# Nanobody mutations at the surface of a Spirosoma acyl carrier protein

The binder covers a mostly helical surface of an acyl carrier protein from Spirosoma, where a tryptophan and several aliphatic side chains lie among acidic residues. The binder is a 121-residue nanobody, numbered sequentially rather than by an antibody scheme. All structures and binding outcomes described here come from prediction, and none has been measured.

Target sequence: MQTVYTHLRYFLTRTFTLKSADIAPGEQLQRDLGLNEWEFLEVVVYLETLFGLTLPDDTLVPVLTVEQLCSLIVSHKPGGIVPLPLMNSRVAA

Starting binder: QVQLVESGGRLVQTGGSLRLSCAASGDTSIIIVTGWFRQAPGKEREFVAAIAKKGGITYYADSVAGRFTISRDNAKNTVALQMNSLKPEDTAIYYCAASTEVTPPGEYDYWGQGTQVTVSS

Computed backbone of the complex, before any changes:
Amino acid sequence: MQTVYTHLRYFLTRTFTLKSADIAPGEQLQRDLGLNEWEFLEVVVYLETLFGLTLPDDTLVPVLTVEQLCSLIVSHKPGGIVPLPLMNSRVAA
Amino acid sequence: QVQLVESGGRLVQTGGSLRLSCAASGDTSIIIVTGWFRQAPGKEREFVAAIAKKGGITYYADSVAGRFTISRDNAKNTVALQMNSLKPEDTAIYYCAASTEVTPPGEYDYWGQGTQVTVSS
């Protein structure tokens, strides 16, 4: 979690000119940090490549927060076993 | 090493429709984004549309939005461009391109040979 979070914050600040102070765990990548869907995809592909994994398309919902994306990465690392997160219950889908 | 081959370009009348196809071969697993570009005589090449392998996310140039539809058949490693309501301004050589990075209108790594589309008045 901490390692993934550190990499995600670094990428966001370098790639999208976001301030480190604005990247909090509860912020939604699209709604709160202002990423469009292509920029969001860029973040996902960066993390997948860095950690050598592939997230299922159905886990990549528009309402994902910073911490939820980190949790998805952690749960899909080789040898990792965690519950699949639906941490934003707003959509209940 | 990726090879891209376009097909489907031809002469059509204004208001007509045309479907272009782009077949990818070689190490296609490295492709992240596939796009279409076009170049009219005496003009610079311009972005038309792109589709991501992941999530099926699309992006269109303003000049074609609502008229063109890009789609992907992952089983056949093909990407199609459905062009409706064609105008003489759409006359160009259409190029398929592929990128190993997320880059909708940006730089692409692999290019096809092009296919000519001509829209008569």

In the starting complex, binder V33 in CDR1, A52, I57 and Y59 in CDR2, and V102 and P104 in CDR3 surround target W38. Binder K54 forms salt bridges with target E48 and D57. Every mutation below is in the binder and is made on the best design so far.

## 1. I51V, A52V, K54R, G55P

If the binder takes on I51V, A52V, K54R and G55P, its engagement with the target will likely be severely impaired. No reliable pose emerges. Among these CDR2 mutations, valine adds bulk beside target W38, and proline removes the backbone NH of a residue that hydrogen-bonds to target D57. Either could contribute.

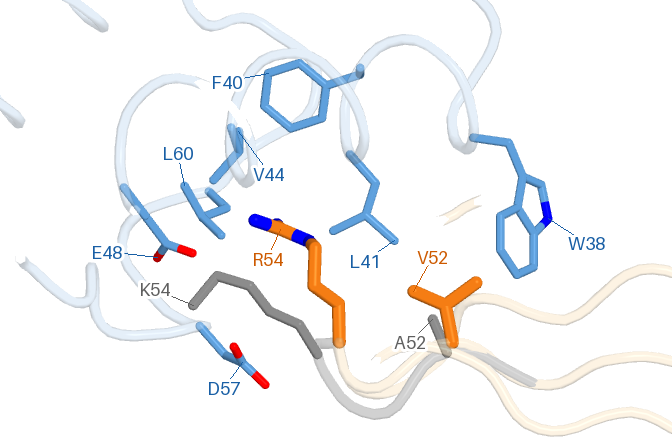
K54R and A52V, laid onto the earlier pose near target W38, E48 and D57, with old side chains gray, new ones orange and target residues blue. In every panel, a dashed line is a polar contact in that particular model; a bond that most other predictions lack is treated as absent in the text.

## 2. V33M, T58S, V102S, P104Y

V33M, T58S, V102S and P104Y leave the binder's predicted hold on the target much looser, with no dependable placement. All four original residues contact target W38, and V102 also lies against target L41, E42 and V45. A small, polar serine plausibly covers that largely nonpolar patch poorly.

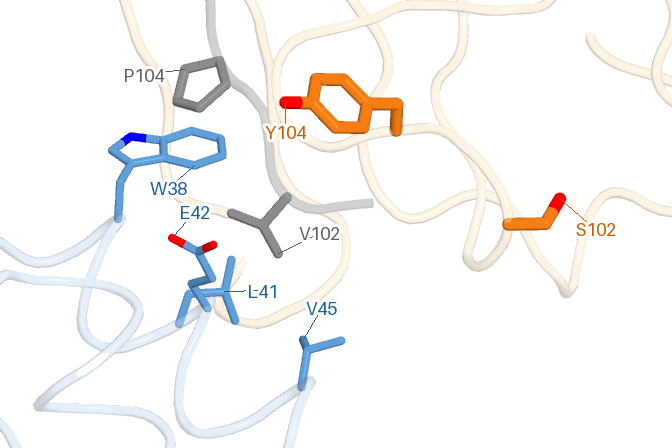
V102S and P104Y, laid onto the earlier pose beside target W38, L41, E42 and V45.

## 3. I51N, G55N, I57F, T58W

The affinity of the I51N, G55N, I57F, T58W variant probably sinks far below that of the starting design. Binder I57 originally rests on target E37, W38 and L41, and T58 makes a backbone hydrogen bond to W38. Adjacent aromatic rings may crowd this stretch, although the pose is too uncertain to tell.

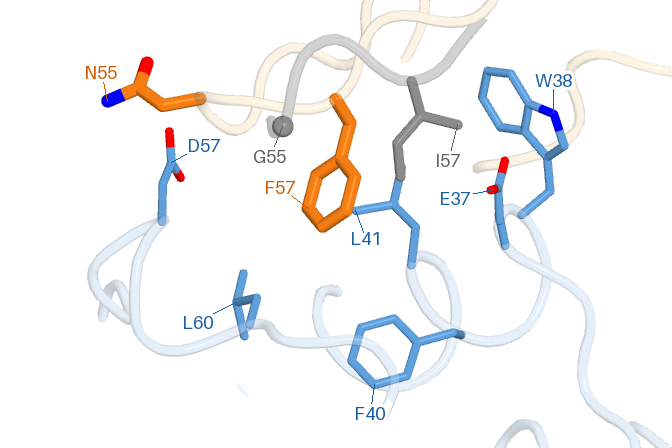
I57F and G55N with target E37, W38, L41 and D57.

## 4. A50N, I51Y, A52I, T58S

The affinity of the A50N, I51Y, A52I, T58S variant is estimated to be far lower than that of the starting design, and its position is unresolved. Binder A50 and I51 only graze target W38, while A52 sits against it. Enlarging all three may leave too little room for the indole ring.

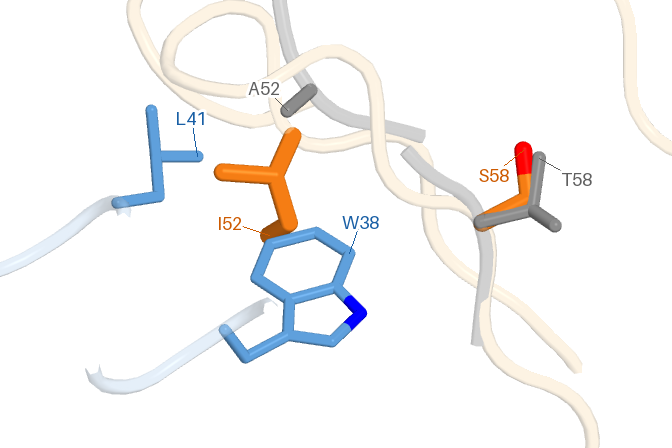
A52I and T58S, laid onto the earlier pose beside target W38 and L41.

## 5. A50Q, A52L, G55L, T58Q

For the A50Q, A52L, G55L, T58Q variant, the interface is predicted to bind much worse. No credible complex is obtained. Larger residues again replace the alanines facing target W38, which is consistent with crowding, but no single mutation can be blamed.

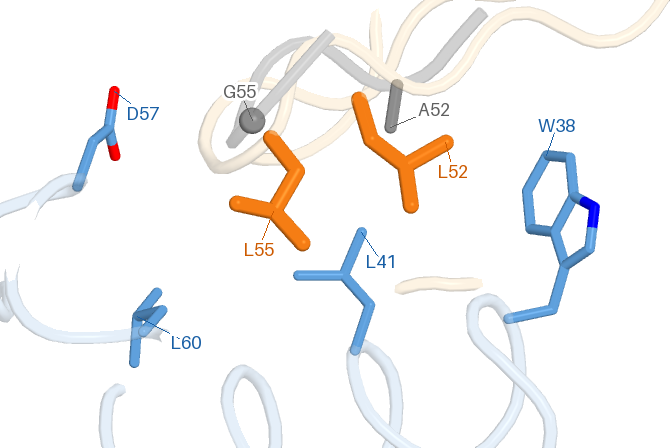
G55L and A52L with target W38, L41, D57 and L60.

## 6. I51A, I57P, T58S, Y59L

With I51A, I57P, T58S and Y59L, engagement will likely be greatly weakened, and the binder cannot be placed with confidence. Binder residues 57 to 59 originally run alongside target W38. Proline may distort that backbone, while leucine gives up the tyrosine's aromatic surface.

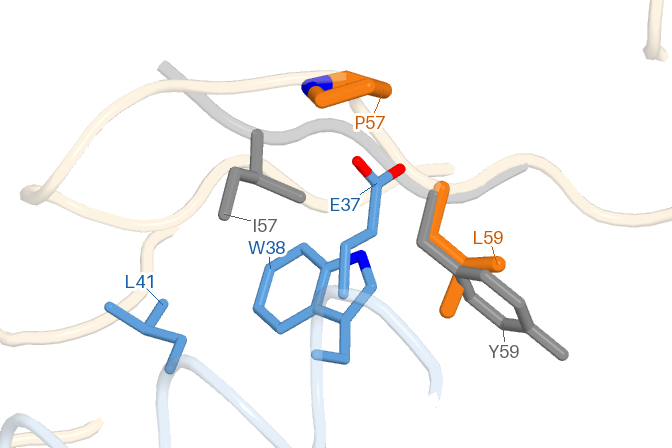
I57P and Y59L, laid onto the earlier pose beside target E37, W38 and L41.

## 7. Y59L, V102Y

Y59L and V102Y leave the modelled hold looser than that of the starting design. Both original residues flank target W38, one from CDR2 and one from CDR3. Tyrosine may be too large for the valine's place against the target helix, but without a trustworthy pose this remains conjecture.

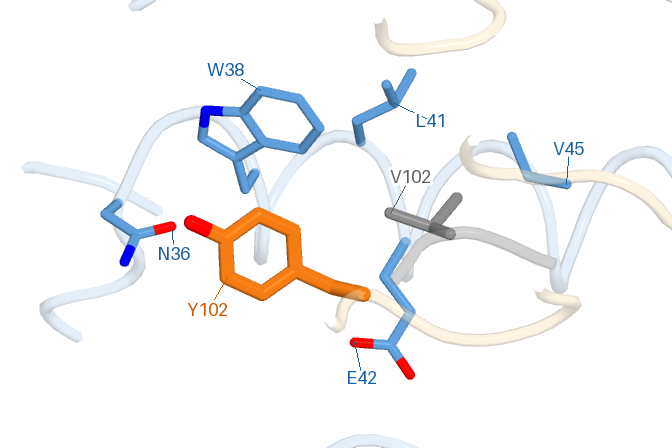
V102Y with target W38, L41, E42 and V45.

## 8. G55L, E101Y

The affinity of the G55L, E101Y variant probably rises far above that of the starting design, making it the best design so far. Binder L55 keeps the glycine's backbone hydrogen bond to target D57 and adds packing against target F40, D57 and L60. Neither residue at CDR3 position 101 makes a steady contact, though removing a negative charge may help near an acidic surface. Both mutations are carried forward, with their shares of the gain unknown.

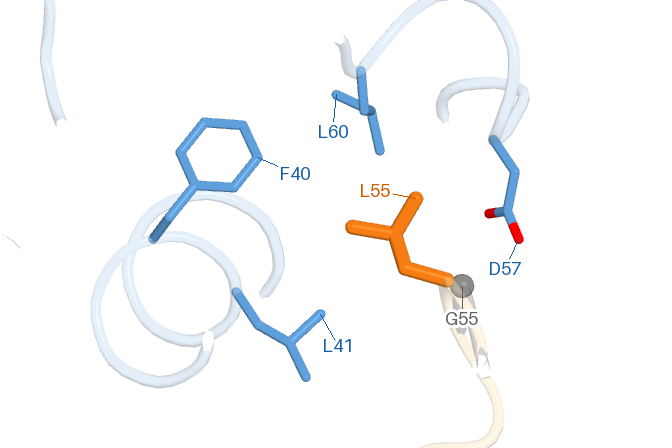
G55L with target F40, L41, D57 and L60.

## 9. I57L, T100R

The affinity of the I57L, T100R variant is estimated to be close to that of design 8, which is retained. Leucine covers target E37, W38 and L41 just as isoleucine does, and CDR3 position 100 has no lasting contact before or after. Binder K54 loses its packing against target V44 and L60 at no evident net cost.

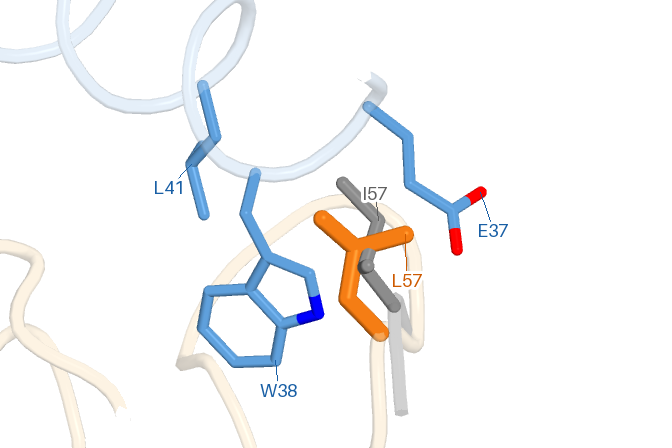
I57L with target E37, W38 and L41.

## 10. S29F, I32L, I57L, P105S

For the S29F, I32L, I57L, P105S variant, the interface is predicted to bind better than in design 8, and all four mutations are kept. In CDR1, L32 now brushes target V45. Binder L57 preserves the isoleucine's contacts, and positions 29 and 105 make no steady ones. So small a change in contacts does little to explain the gain.

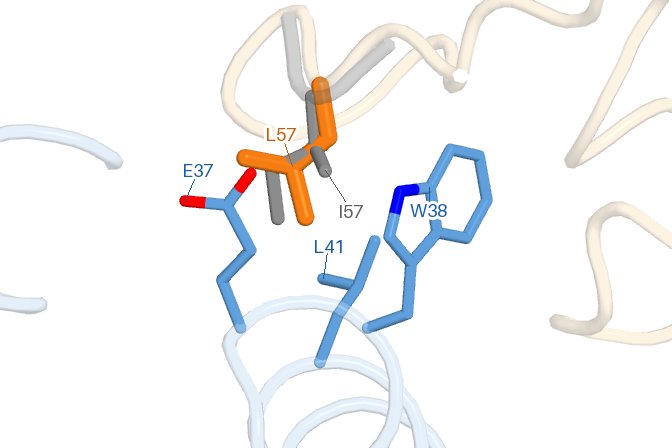
I57L beside target E37, W38 and L41.

## 11. L32R, T58A, V102I, P104N

If the binder takes on L32R, T58A, V102I and P104N, its engagement will likely be preserved, so design 10 remains the best so far. Binder R32 lies against target V45 and hydrogen-bonds to target T49, while I102 and N104 keep their predecessors' partners. However, position 58 loses its backbone hydrogen bond to target W38, and binder L55 leaves target F40. Gains and losses may cancel.

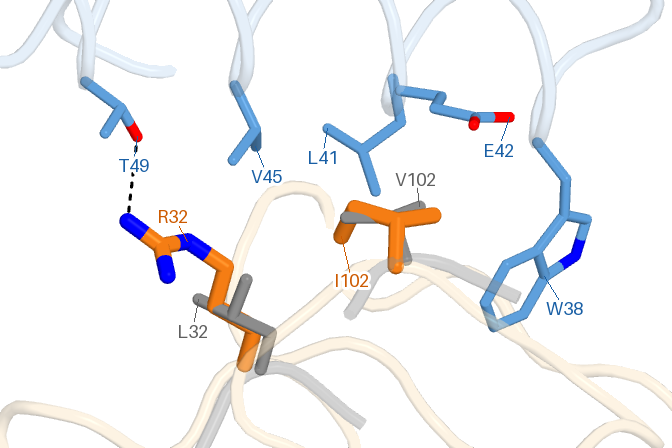
V102I and L32R with target W38, L41, V45 and T49.

## 12. K54Y, L55M

K54Y and L55M leave the predicted hold much looser than in design 10. Binder K54 pairs with target E48 and D57 and hydrogen-bonds to the backbone of target L55. Tyrosine loses these interactions, only skimming target L41 and D57. The pose shifts, and binder T58 loses its hydrogen bond to target W38. Because methionine retains most of the leucine's contacts, the lost positive charge is the likelier cause.

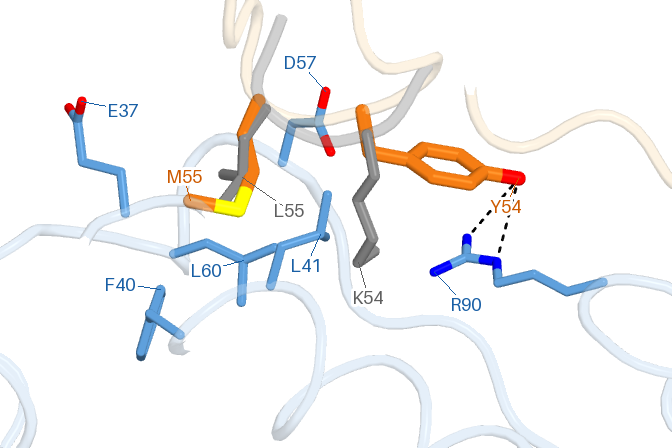
K54Y and L55M near target F40, L41, D57 and L60, with the old binder laid onto the new pose.

## 13. L32R, K54R, V102I, P104N

The affinity of the L32R, K54R, V102I, P104N variant probably rises above that of design 10, and it becomes the best design so far. Binder R32 again reaches target V45 and T49, and I102 and N104 maintain the CDR3 packing. R54 keeps the lysine's salt bridges and hydrogen bond, but packs against target D57 instead of L41, E48 and L60. Binder L55 loses target F40 and its backbone hydrogen bond to target D57.

This design differs from design 11 only in having R54 and keeping T58, so its advantage presumably lies in one or both.

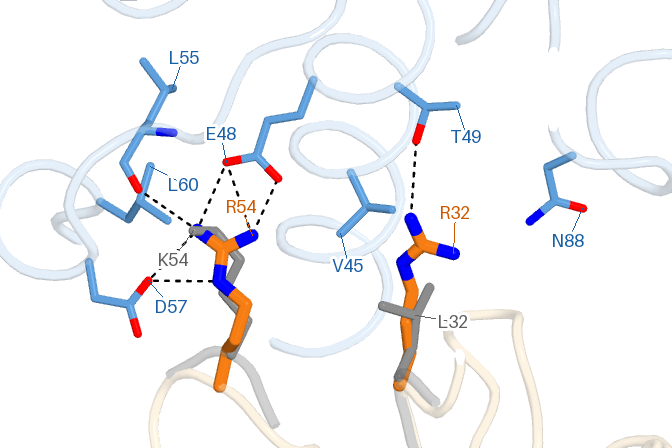
K54R and L32R with target V45, E48, T49, L55 and D57.

## 14. R32I, R54K, I102V, N104P

The affinity of the R32I, R54K, I102V, N104P variant is estimated to be lower than that of design 13, which stands. Binder I32 loses the arginine's contacts with target V45 and T49. K54 keeps the salt bridges, and the CDR3 partners are unchanged. Binder L55 regains target F40 and the hydrogen bond to target D57 but loses target L41, so those recovered contacts appear insufficient to compensate.

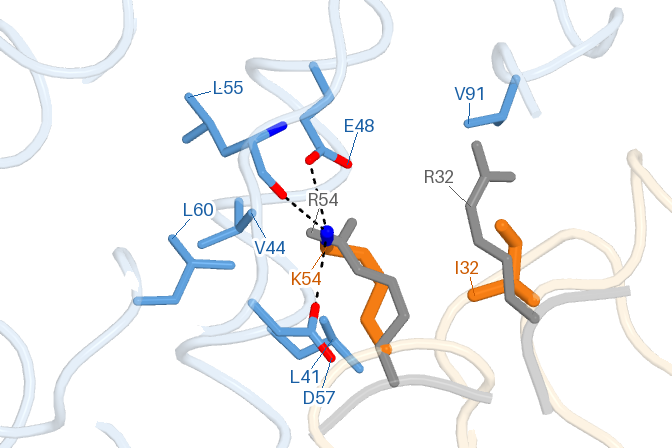
R54K and R32I with target L41, E48, L55 and D57.

## 15. R32V, R54S, T58S, Y101V

For the R32V, R54S, T58S, Y101V variant, the interface is predicted to bind much worse than in design 13. Serine 54, short and uncharged, forfeits the salt bridges to target E48 and D57. Binder V32 and S58 lose the hydrogen bonds to target T49 and W38, respectively. Y101, which packs against target R90 in design 13, gives way to a valine with no stable contact. Together these losses plausibly outweigh binder L55's renewed contacts with target F40 and D57.

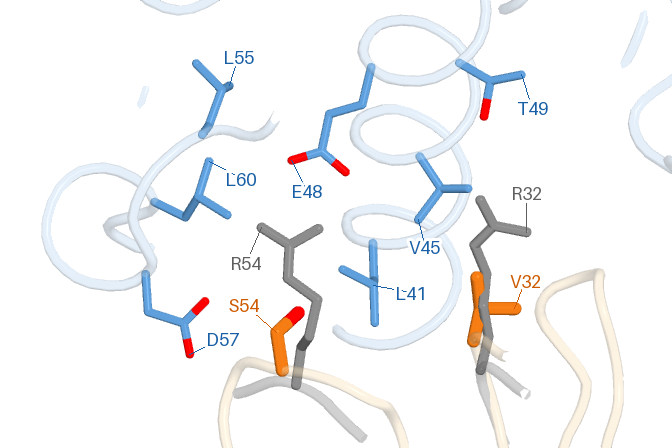
R54S and R32V with target V45, E48, T49 and D57.

## 16. I51V, Y101H, I102L, T103S

With I51V, Y101H, I102L and T103S, engagement will likely be impaired relative to design 13. Binder L102 covers the same target residues as isoleucine, and positions 51 and 103 remain marginal. H101 loses the packing on target R90, and binder N104 leaves target W38. A less snug CDR3 may be responsible, even though binder R54 gains contact with target L41.

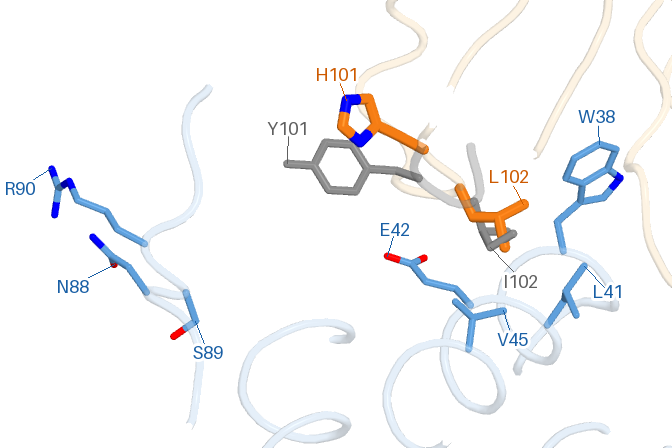
I102L and Y101H with target W38, L41, V45 and R90.

## 17. Y59F, I102N, T103D, D109S

Y59F, I102N, T103D and D109S leave the expected hold far looser than in design 13, with no well-defined pose. Asparagine puts a polar amide where binder I102 meets target W38, L41 and V45, and aspartate brings negative charge toward an acidic surface. Both are plausible liabilities, but neither is separated from the other mutations.

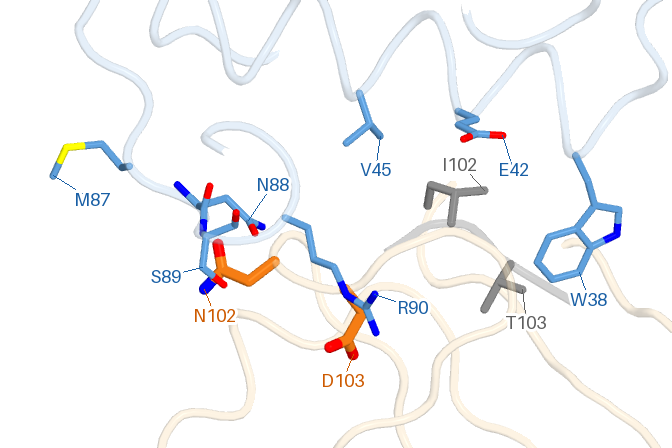
I102N and T103D, laid onto the earlier pose near target W38, E42 and V45.

## 18. R32I, L57I, I102V, N104K

The affinity of the R32I, L57I, I102V, N104K variant probably falls far below that of design 13. Binder I32 loses the hydrogen bond to target T49 and scarcely reaches target V45. Positions 57, 102 and 104 keep their partners, while binder A50 gains packing on target W38 and binder L55 loses target L41. These modest changes do not fully explain so large a drop.

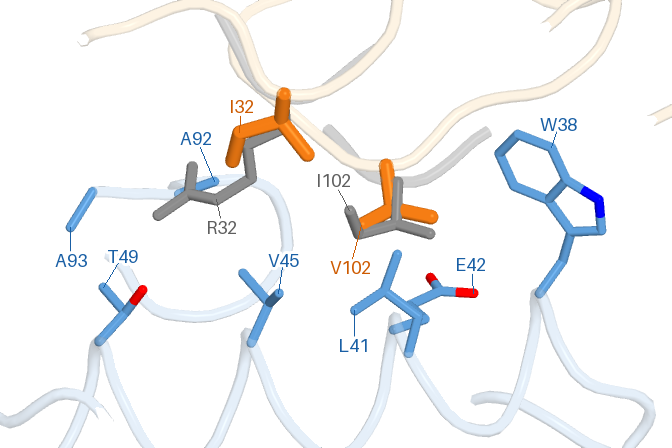
I102V and R32I with target W38, L41, V45 and T49.

## The best design and what the target wants

Design 13 is the best overall, with a confidently modelled interface and predicted binding far stronger than at the start. It carries S29F, I32R, K54R, G55L, I57L, E101Y, V102I, P104N and P105S.

Final binder: QVQLVESGGRLVQTGGSLRLSCAASGDTFIIRVTGWFRQAPGKEREFVAAIAKRLGLTYYADSVAGRFTISRDNAKNTVALQMNSLKPEDTAIYYCAASTYITNSGEYDYWGQGTQVTVSS

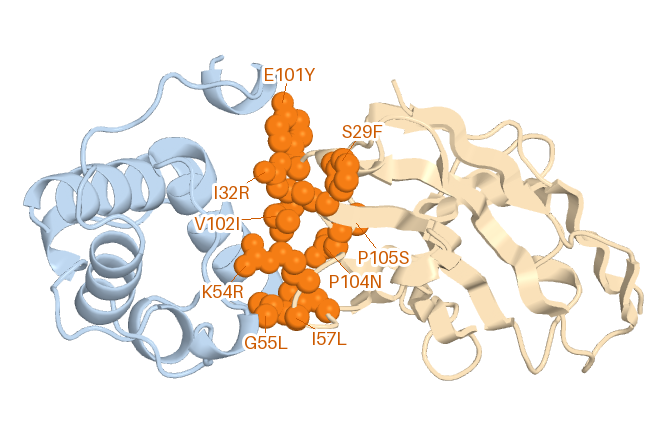
The final complex, with the target pale blue, the binder pale orange and side chains that differ from the start as orange spheres.

The predictions favor a close-fitting enclosure for target W38, formed by binder V33, a small A52, leucine or isoleucine at 57, the T58 backbone and Y59, with asparagine or proline at 104. At binder position 102 they favor isoleucine or valine against target W38, L41 and V45.

Around this core, they favor a long, positive side chain at binder position 54, arginine or lysine, to bridge target E48 and D57. The best design also uses leucine at 55 against target L41 and L60, arginine at 32 to reach target V45 and T49, and tyrosine at 101 against target R90.

The predictions disfavor uncharged residues at binder position 54, added bulk at 52, proline at 55 or 57, and polar or aromatic residues at 102. Since every design combines mutations, these preferences are inferred from groups of changes rather than established for single residues.